# Mutating a nanobody against a DUF4232 domain-containing protein

The target was a DUF4232 domain-containing protein from Microbacteriaceae.

Target sequence, possibly a single domain of the protein: MEVTLVLTNNGSAQCALQGWPGVSFVGDGNGTQLGAPADFDRSAPHPTVTLQPGGTAQAALKIVQAGNYSESECDPKQADGFRVYPPGSTESLFVKDADVTACQSDSISLLTVKALVPGA

Starting nanobody (VHH), numbered sequentially rather than by an antibody scheme: QVQLQESGGGLVQSGGSLRLSCAASRNISDFSKMGWYRQAPGNQRELVASIYDNNVIIYVDSVKGRFTISRDIAENTVYLQMNSLNPEDTAVYYCKGVLYDEGEYYEYWGKGTQVTVSS

The predicted pose of the binder on its target:
């Protein structure tokens, strides 16, 4: 499944972002990372994106279904959602989503993300 | 109990626009996630767009640049603005809301609204 992740500058000041958001599944009710974080797709440019308050940036995100792997390969577990780190940030966003299943195996990569570009 | 009611569906020609509304019976800021899903005949229900309580938005790539999800907290309503419609967008569109309460997720669905795009 291919989706576009849209992030909004909810602050009162201009900000600048460059590069790939960190995206991972989290679970166990406590923010525990389940499996491998998103691989960075470096095939496209990674511009600096300057956002005014209320402005948006977006990243392409590919999500492979856990069901494409056997249970022994994947070690599937229902996630609590995603954790998203904006590029260069030490603070994360928790995206609550019960509709996703992670692979607990670190050898399986379900997530691939491109660098942020300006939103529409 | 939470009730979700869709409106704004109808028949439209290819290239046209529609705006779907989903009215909620409680404050939509309480939902951890609200979204639009669609189901064409013979297909599984699929995600179209989601908006989360921290203003993260997700679109499936098939609607990117054509559809916009938004919400109006004062009106307790989530919208889907659909532009540049084509016949493959023909489906029943469902609103979904997800509450997170005391470690449990509760999901609610509307009854759906039909969108038909003629060629």
């Amino acid at each position: 499944m291919e989706v576009t992740l849209v992030l909004t500058n909810n602050g009162s000041a201009q900000c600048a972002l460059q590069g790939w958001p960190g995206v991972s599944f989290v679970g166990d009710g406590n923010g525990t990372q389940l499996g491998a974080p998103a691989d960075f797709d470096r095939s496209a440019p990674h511009p600096t994106v300057t956002l005014q308050p209320g402005g948006t940036a977006q990243a392409a995100l590919k999500i492979v279904q856990a069901g494409n792997y056997s249970e022994s390969e994947c070690d599937p577990k229902q996630a609590d959602g995603f954790r998203v780190y904006p590029p260069g940030s030490t603070e994360s966003l928790f995206v609550k989503d019960a509709d996703v299943t992670a692979c607990q195996s670190d050898s399986i990569s379900l997530l691939t993300v491109k660098a942020l570009v300006p939103g529409a | 109990q939470v009730q979700l009611q869709e409106s704004g569906g109808g028949l439209v020609q290819s290239g046209g626009s529609l705006r779907l509304s989903c009215a909620a019976s409680r404050n939509i800021s309480d939902f951890s996630k609200m979204g639009w899903y669609r189901q064409a005949p013979g297909n599984q229900r699929e995600l179209v767009a989601s908006i989360y309580d921290n203003n993260v938005i997700i679109y499936v790539d098939s609607v990117k640049g054509r559809f916009t999800i938004s919400r109006d907290i004062a009106e307790n309503t989530v919208y889907l603005q659909m532009n540049s419609l084509n016949p493959e967008d023909t489906a029943v569109y469902y609103c979904k809301g997800v509450l997170y309460d005391e470690g449990e997720y509760y999901e609610y669905w509307g009854k759906g609204t039909q969108v038909t795009v003629s060629s």

Every structure and binding outcome described here was predicted by computation, not measured.

## Step 1: Y52F

The nanobody's Y52, in CDR2, lay against target V95, K96 and D97 and hydrogen-bonded to D97. With phenylalanine there, predicted binding was much weaker, and the complex could not be modelled with confidence. Only the hydroxyl had been removed, which suggests that its bond to D97 mattered.

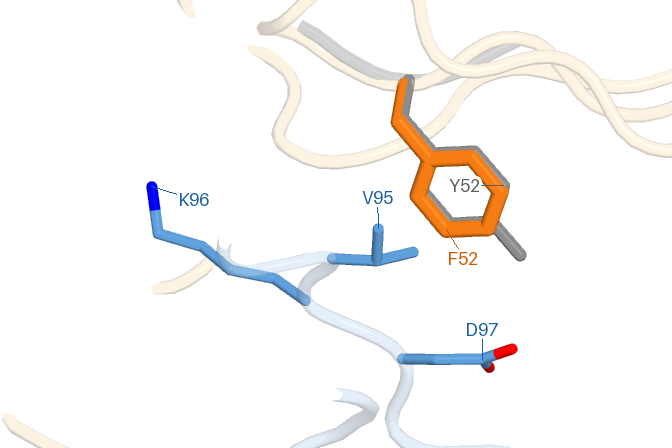
Y52F beside target V95, K96 and D97, with the old side chain gray, the new one orange and target residues blue. Each close-up shows one of several predicted models, with close polar atoms joined by dashes; some don't hold up in repeat predictions, and the text doesn't count them.

## Step 2: I57V+Y59D

In CDR2, I57 and Y59 paired backbone to backbone with target V6 and T4, respectively, and both leaned on V6. The calculation strongly disfavored the double mutation. No reliable pose emerged. Smaller side chains may have covered V6 less well, though neither mutation was tested alone.

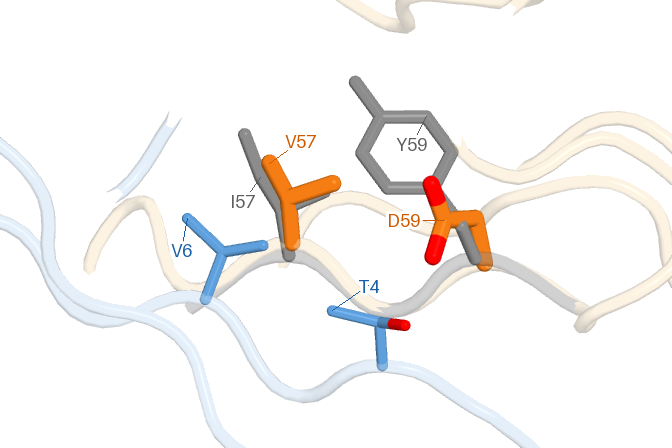
I57V+Y59D laid onto the starting pose, with target T4 and V6.

## Step 3: Y100W+Y105W

Both CDR3 tyrosines touched target K96, and Y105 also contacted A98 and hydrogen-bonded to the backbone of D80. Replacing both with tryptophan was expected to reduce affinity. The binding geometry became uncertain, perhaps because one or both larger rings fitted poorly around the target lysine.

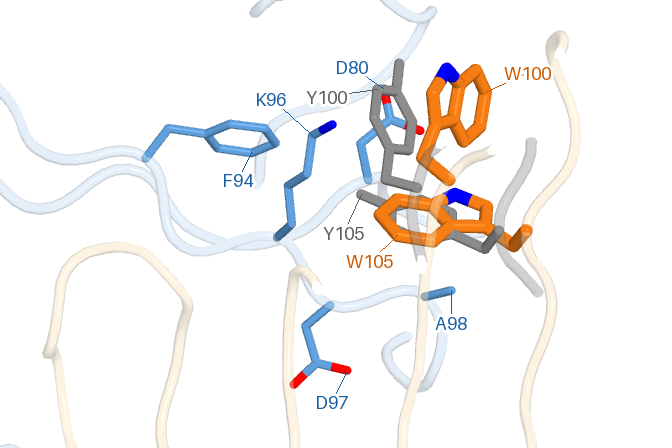
Y100W+Y105W with target D80, F94, K96, D97 and A98.

## Step 4: I28V+D101E

The starting sequence was still the template, meaning the best design so far. Neither its I28, in CDR1, nor its D101, in CDR3, made lasting contact with the target. After these two conservative mutations, predicted binding was much stronger, and the variant became the new template.

V28 and E101 made no consistent target contact either, so the contacts did not explain the gain. An effect on loop shape is possible, but neither mutation can be credited separately.

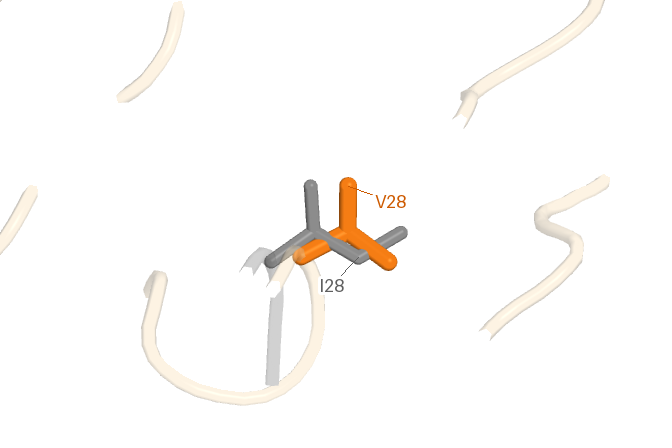
I28V, with no target residue near enough to be drawn.

## Step 5: I57R+Y59P

The template's I57 and Y59 still ran alongside the target strand carrying T4 and V6. Arginine and proline in their place were expected to reduce affinity sharply, and no dependable complex was found. Proline lacks a backbone NH and may have broken the strand pairing, while arginine may have suited the nonpolar V6 poorly.

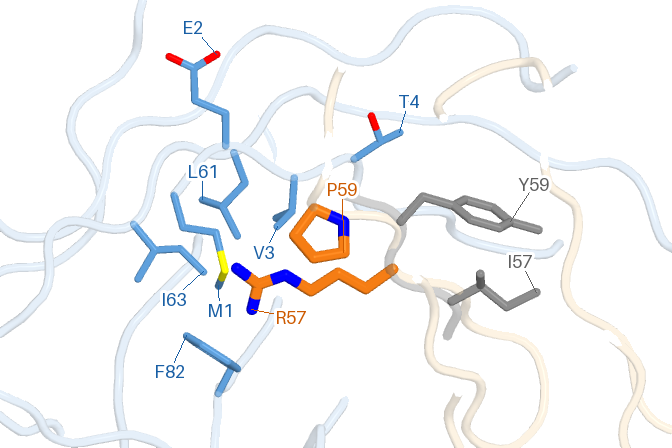
I57R+Y59P laid onto the template's pose, with target M1, E2, V3, T4, L61, I63 and F82.

## Step 6: Y52R+N55T

In CDR2, Y52 covered target V95, K96 and D97, while N55 hydrogen-bonded to target N10. This pair of mutations was heavily disfavored by the calculation, which could not place the nanobody reliably. As in step 1, losing the tyrosine was a plausible cause, although N55T may have contributed.

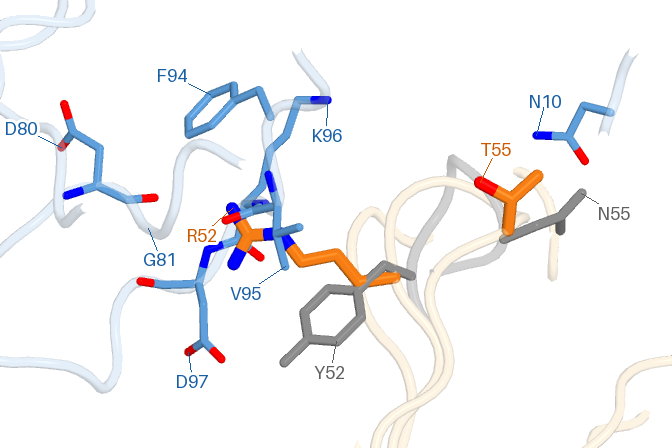
Y52R+N55T overlaid on the template's pose, with target N10, D80, G81, F94, V95, K96 and D97.

## Step 7: V56Y+Y105N

CDR2's V56 rested on target V95, and CDR3's Y105 met target D80, K96 and A98. Predicted binding became far weaker, with no trustworthy pose. Crowding at position 56, loss of the ring at 105, or both could have been responsible.

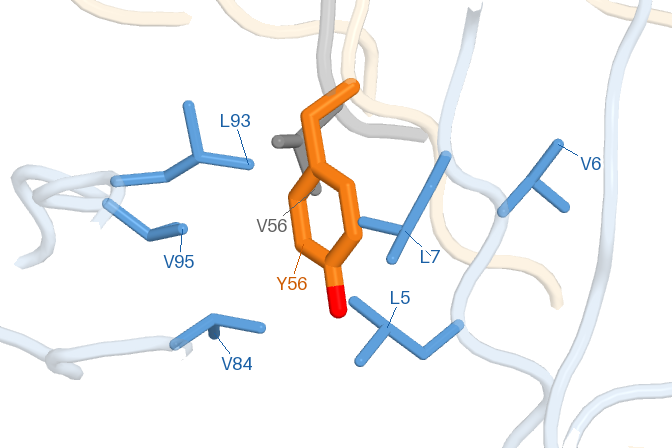
V56Y laid onto the template's pose, with target L5, V6, L7, V84, L93 and V95.

## Step 8: Y105F

This mutation removed the hydroxyl from Y105, which hydrogen-bonded to the backbone of target D80 and lay against K96 and A98. It was expected to enhance affinity, and F105 joined V28 and E101 in the template.

The hydrogen bond was gone, but the ring packed against target D80, K96, D97 and A98. Elsewhere, the nanobody's N55 gained a backbone hydrogen bond to target T8, and Y100 gained contact with target F94. Better packing apparently outweighed the lost polar contact.

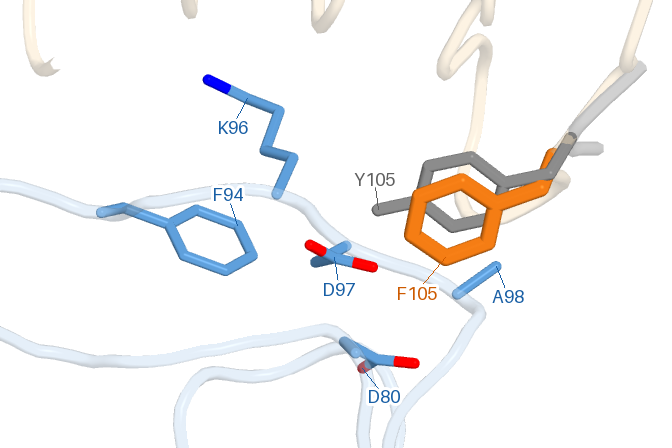
Y105F with target D80, F94, K96, D97 and A98.

## Step 9: Y52V+V56T

The nanobody's Y52 and V56 both touched target V95, with Y52 also reaching K96 and D97. The calculation strongly disfavored the combination and left its pose unresolved. Valine offers neither a ring nor a hydroxyl, and threonine brings polarity to a nonpolar contact, so either could have hurt.

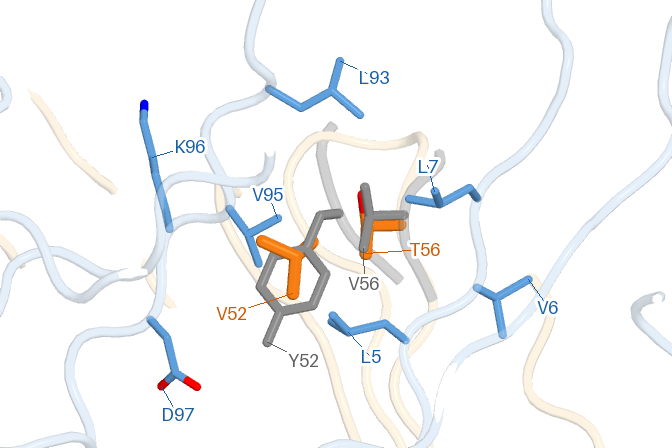
Y52V+V56T with target L5, V6, L7, L93, V95, K96 and D97.

## Step 10: Y59K+Y100N

Y59 in CDR2 paired with target T4 and covered V6, while Y100 in CDR3 sat against target F94 and K96. Much weaker binding was predicted for the variant. Its contacts could not be assigned with confidence, but removing aromatic surface from two separate patches probably cost packing.

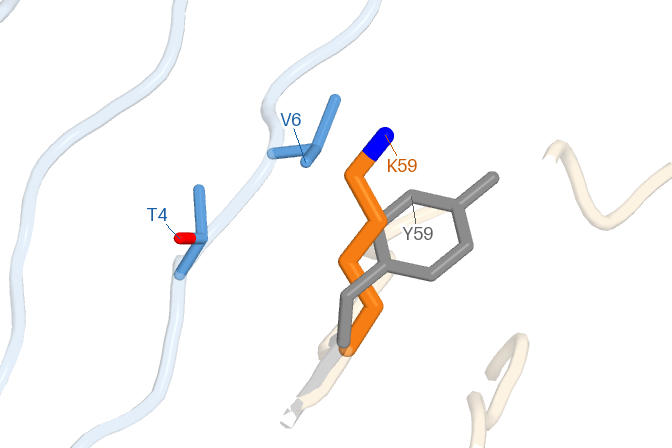
Y59K with target T4 and V6.

## Step 11: N54M+F105R

CDR2's N54 hydrogen-bonded to target N10 and the backbone of F94, and F105 lay among target D80, K96, D97 and A98. Together the mutations were expected to reduce affinity greatly. No convincing pose remained. Methionine lacks asparagine's hydrogen-bonding amide and arginine lacks the ring, and either loss may have mattered.

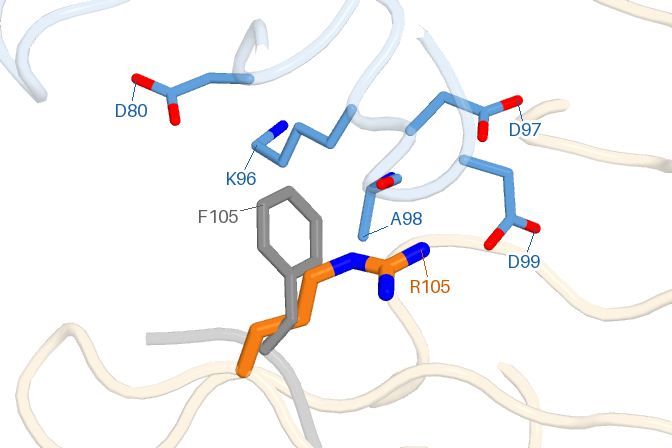
F105R overlaid on the template's pose, with target D80, K96, D97, A98 and D99.

## Step 12: S32Y+I58Q

S32 in CDR1 touched target K96, and I58 in CDR2 nestled against target V3 and L5. Predicted binding was far weaker after the change, and the nanobody's placement was uncertain. Tyrosine may have been too large for the first site, or glutamine too polar for the second.

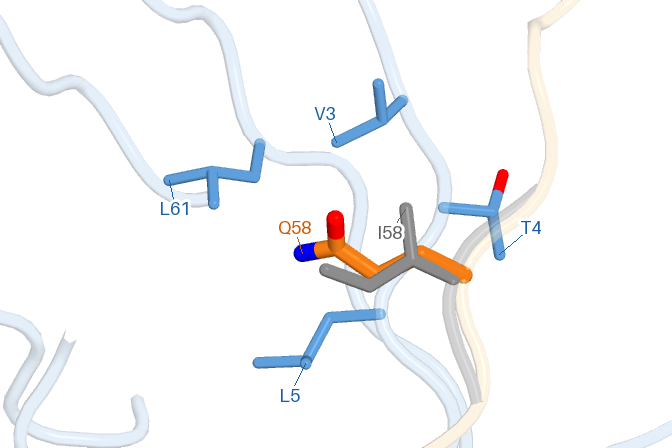
I58Q laid onto the template's pose, with target V3, T4, L5 and L61.

## Step 13: V56W

Here the nanobody's V56, which contacted target V95, was changed alone. Tryptophan was strongly disfavored by the calculation and gave no credible complex. Since both residues are hydrophobic, the likelier problem was a lack of room for the large ring.

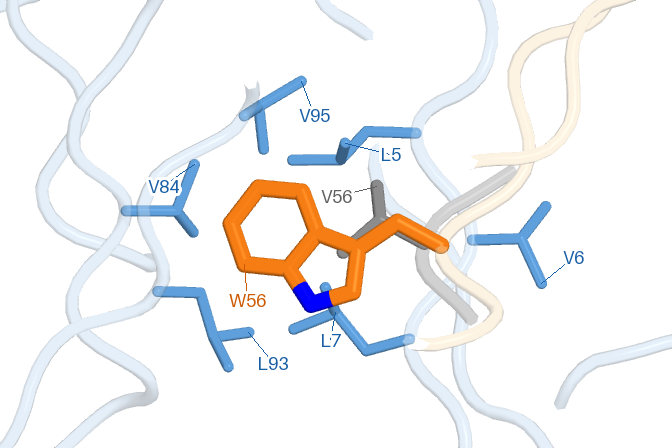
V56W overlaid on the template's pose, with target L5, V6, L7, V84, L93 and V95.

## Step 14: I57T

The nanobody's I57 engaged target V6 through both backbone hydrogen bonding and packing. With threonine, predicted binding was much weaker. T57 kept the backbone bond but lost the packing, suggesting that strand pairing here needed the support of a hydrophobic side chain.

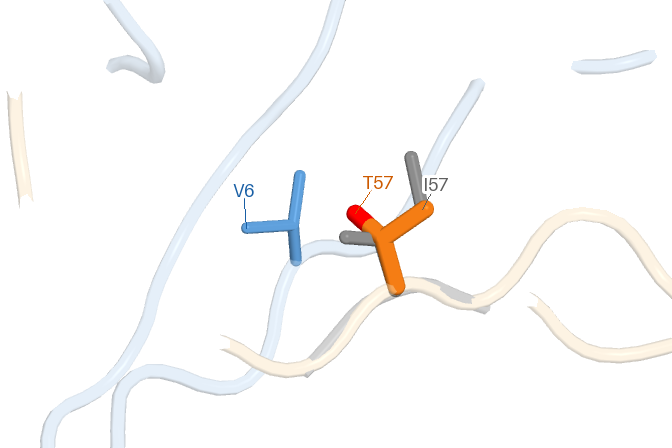
I57T with target V6.

## Step 15: Y59W

The template's Y59 bonded to the backbone of target T4 and rested on V6. Enlarging it to tryptophan was expected to reduce affinity by a wide margin.

W59 kept both interactions and also packed against T4, while framework residue K64 lost its own contact with T4. The larger ring may have displaced that lysine, though this exchange hardly explained so large a drop.

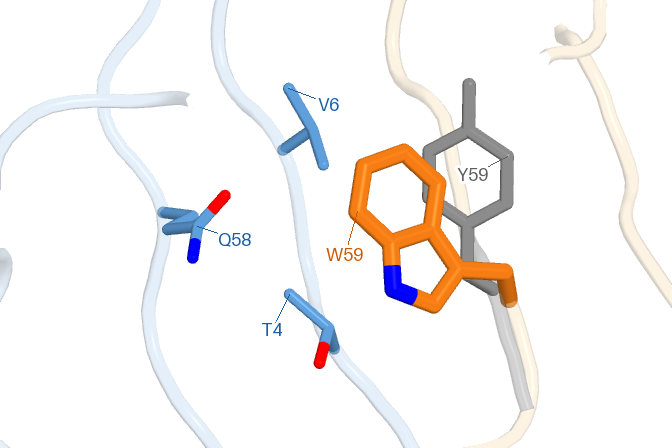
Y59W with target T4, V6 and Q58.

## Step 16: F105R

This time arginine alone replaced F105, the CDR3 ring touching target D80, K96, D97 and A98. The calculation disfavored it strongly.

R105 formed a salt bridge with target D99 but gave up the ring's packing. Target K96 also lost its contact with S32 and its salt bridge with D53, and I58 came away from target L5. The new charge pair seemingly could not repay those losses.

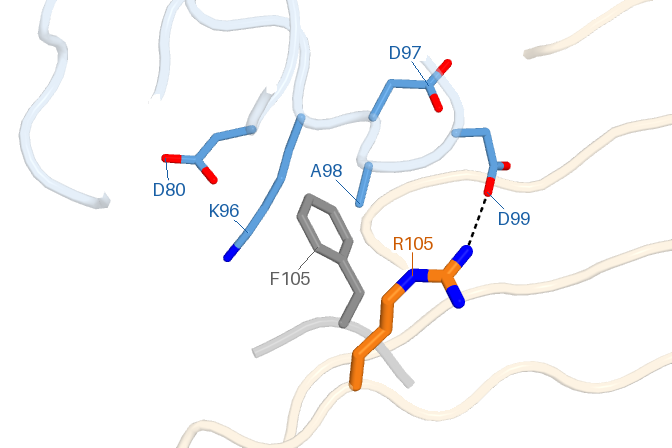
F105R with target D80, K96, D97, A98 and D99.

## Step 17: F105K

Lysine was next to replace F105 in its niche between target D80 and the K96 to A98 stretch. Predicted binding was again far weaker.

K105 also traded the packing for a salt bridge to target D99, while the nanobody's S32, Y52 and D53 all lost interactions with target K96. Despite the acidic surroundings, the ring appeared more useful than a positive charge, possibly because it helped hold that target lysine in position.

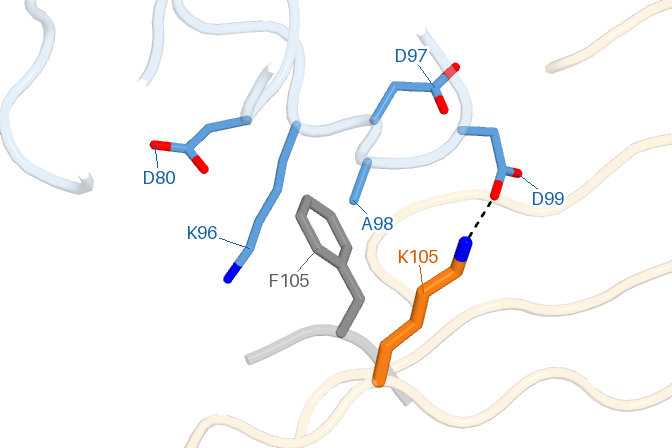
F105K with target D80, K96, D97, A98 and D99.

## Step 18: Y100I

CDR3's Y100 lay against target F94 and K96. A large reduction in affinity was expected for isoleucine, and no pose could be trusted. A short, branched side chain probably could not reproduce the reach and flat face of tyrosine.

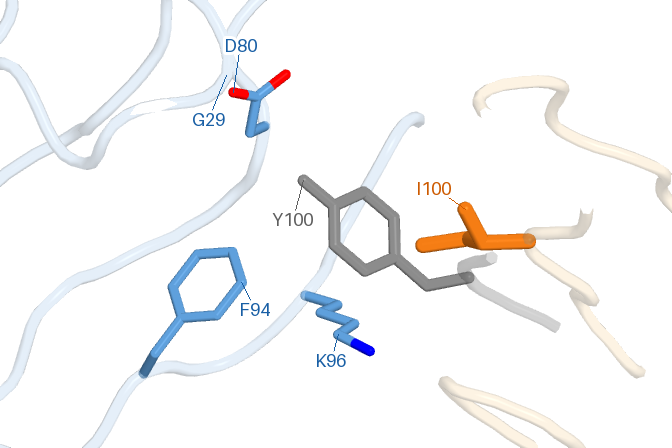
Y100I with target G29, D80, F94 and K96.

## Step 19: S32R

The small S32 of CDR1 sat against target K96. Arginine there was heavily disfavored by the calculation, leaving the binding mode undetermined. A long, positive side chain beside a lysine may have caused both crowding and repulsion.

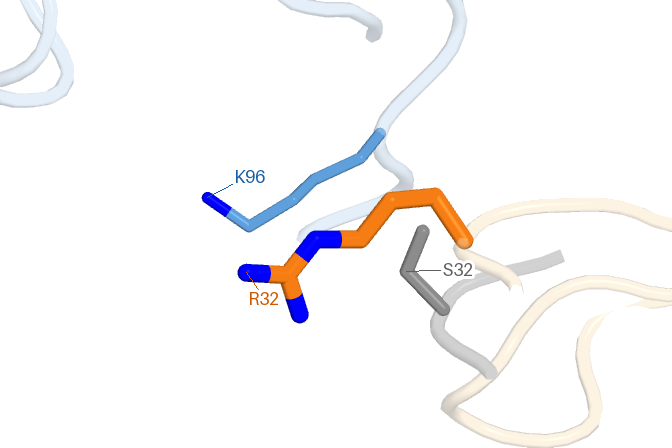
S32R with target K96.

## The final design: I28V+D101E+Y105F

The best design was the template from step 8, which had a confidently modelled interface and much stronger predicted binding than the start.

Final sequence: QVQLQESGGGLVQSGGSLRLSCAASRNVSDFSKMGWYRQAPGNQRELVASIYDNNVIIYVDSVKGRFTISRDIAENTVYLQMNSLNPEDTAVYYCKGVLYEEGEFYEYWGKGTQVTVSS

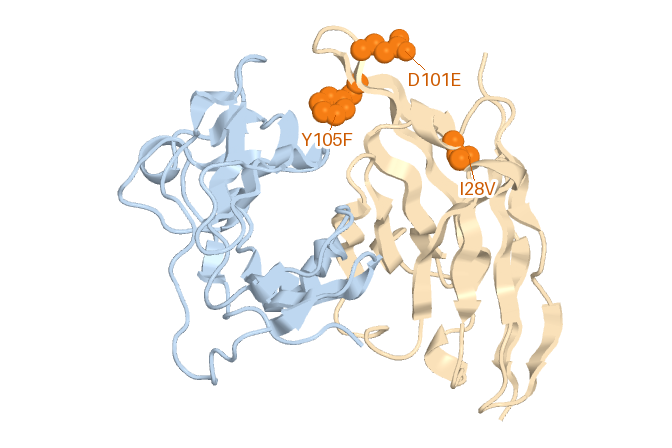
The whole final complex, with the target pale blue, the nanobody pale orange and the mutated side chains as orange spheres.

## What this target wants from a binder

The predictions favored a binder that engaged two neighboring surfaces. The first was the target strand from E2 to T8, whose backbone paired with the nanobody's I57, Y59 and framework D61. Hydrophobic cover accompanied that pairing, with I57 and Y59 over target V6 and I58 against V3 and L5. Threonine at 57 and tryptophan at 59 were disfavored even with their backbone bonds intact.

The second ran from target F94 to D99. Around target K96, the preferred arrangement was a small S32, an acidic D53, tyrosines at 52 and 100, and phenylalanine at 105, with a compact V56 on target V95. The hydroxyl was favored at 52, where it bonded to target D97, and better omitted at 105. The nanobody's K33 and its own K96 supplied salt bridges to this acidic loop, although neither was varied.

The calculations argued against tryptophan at 56, arginine at 32, isoleucine at 100 and trading the ring at 105 for a positive charge. They favored keeping V28 and E101 together, even though neither steadily touched the target.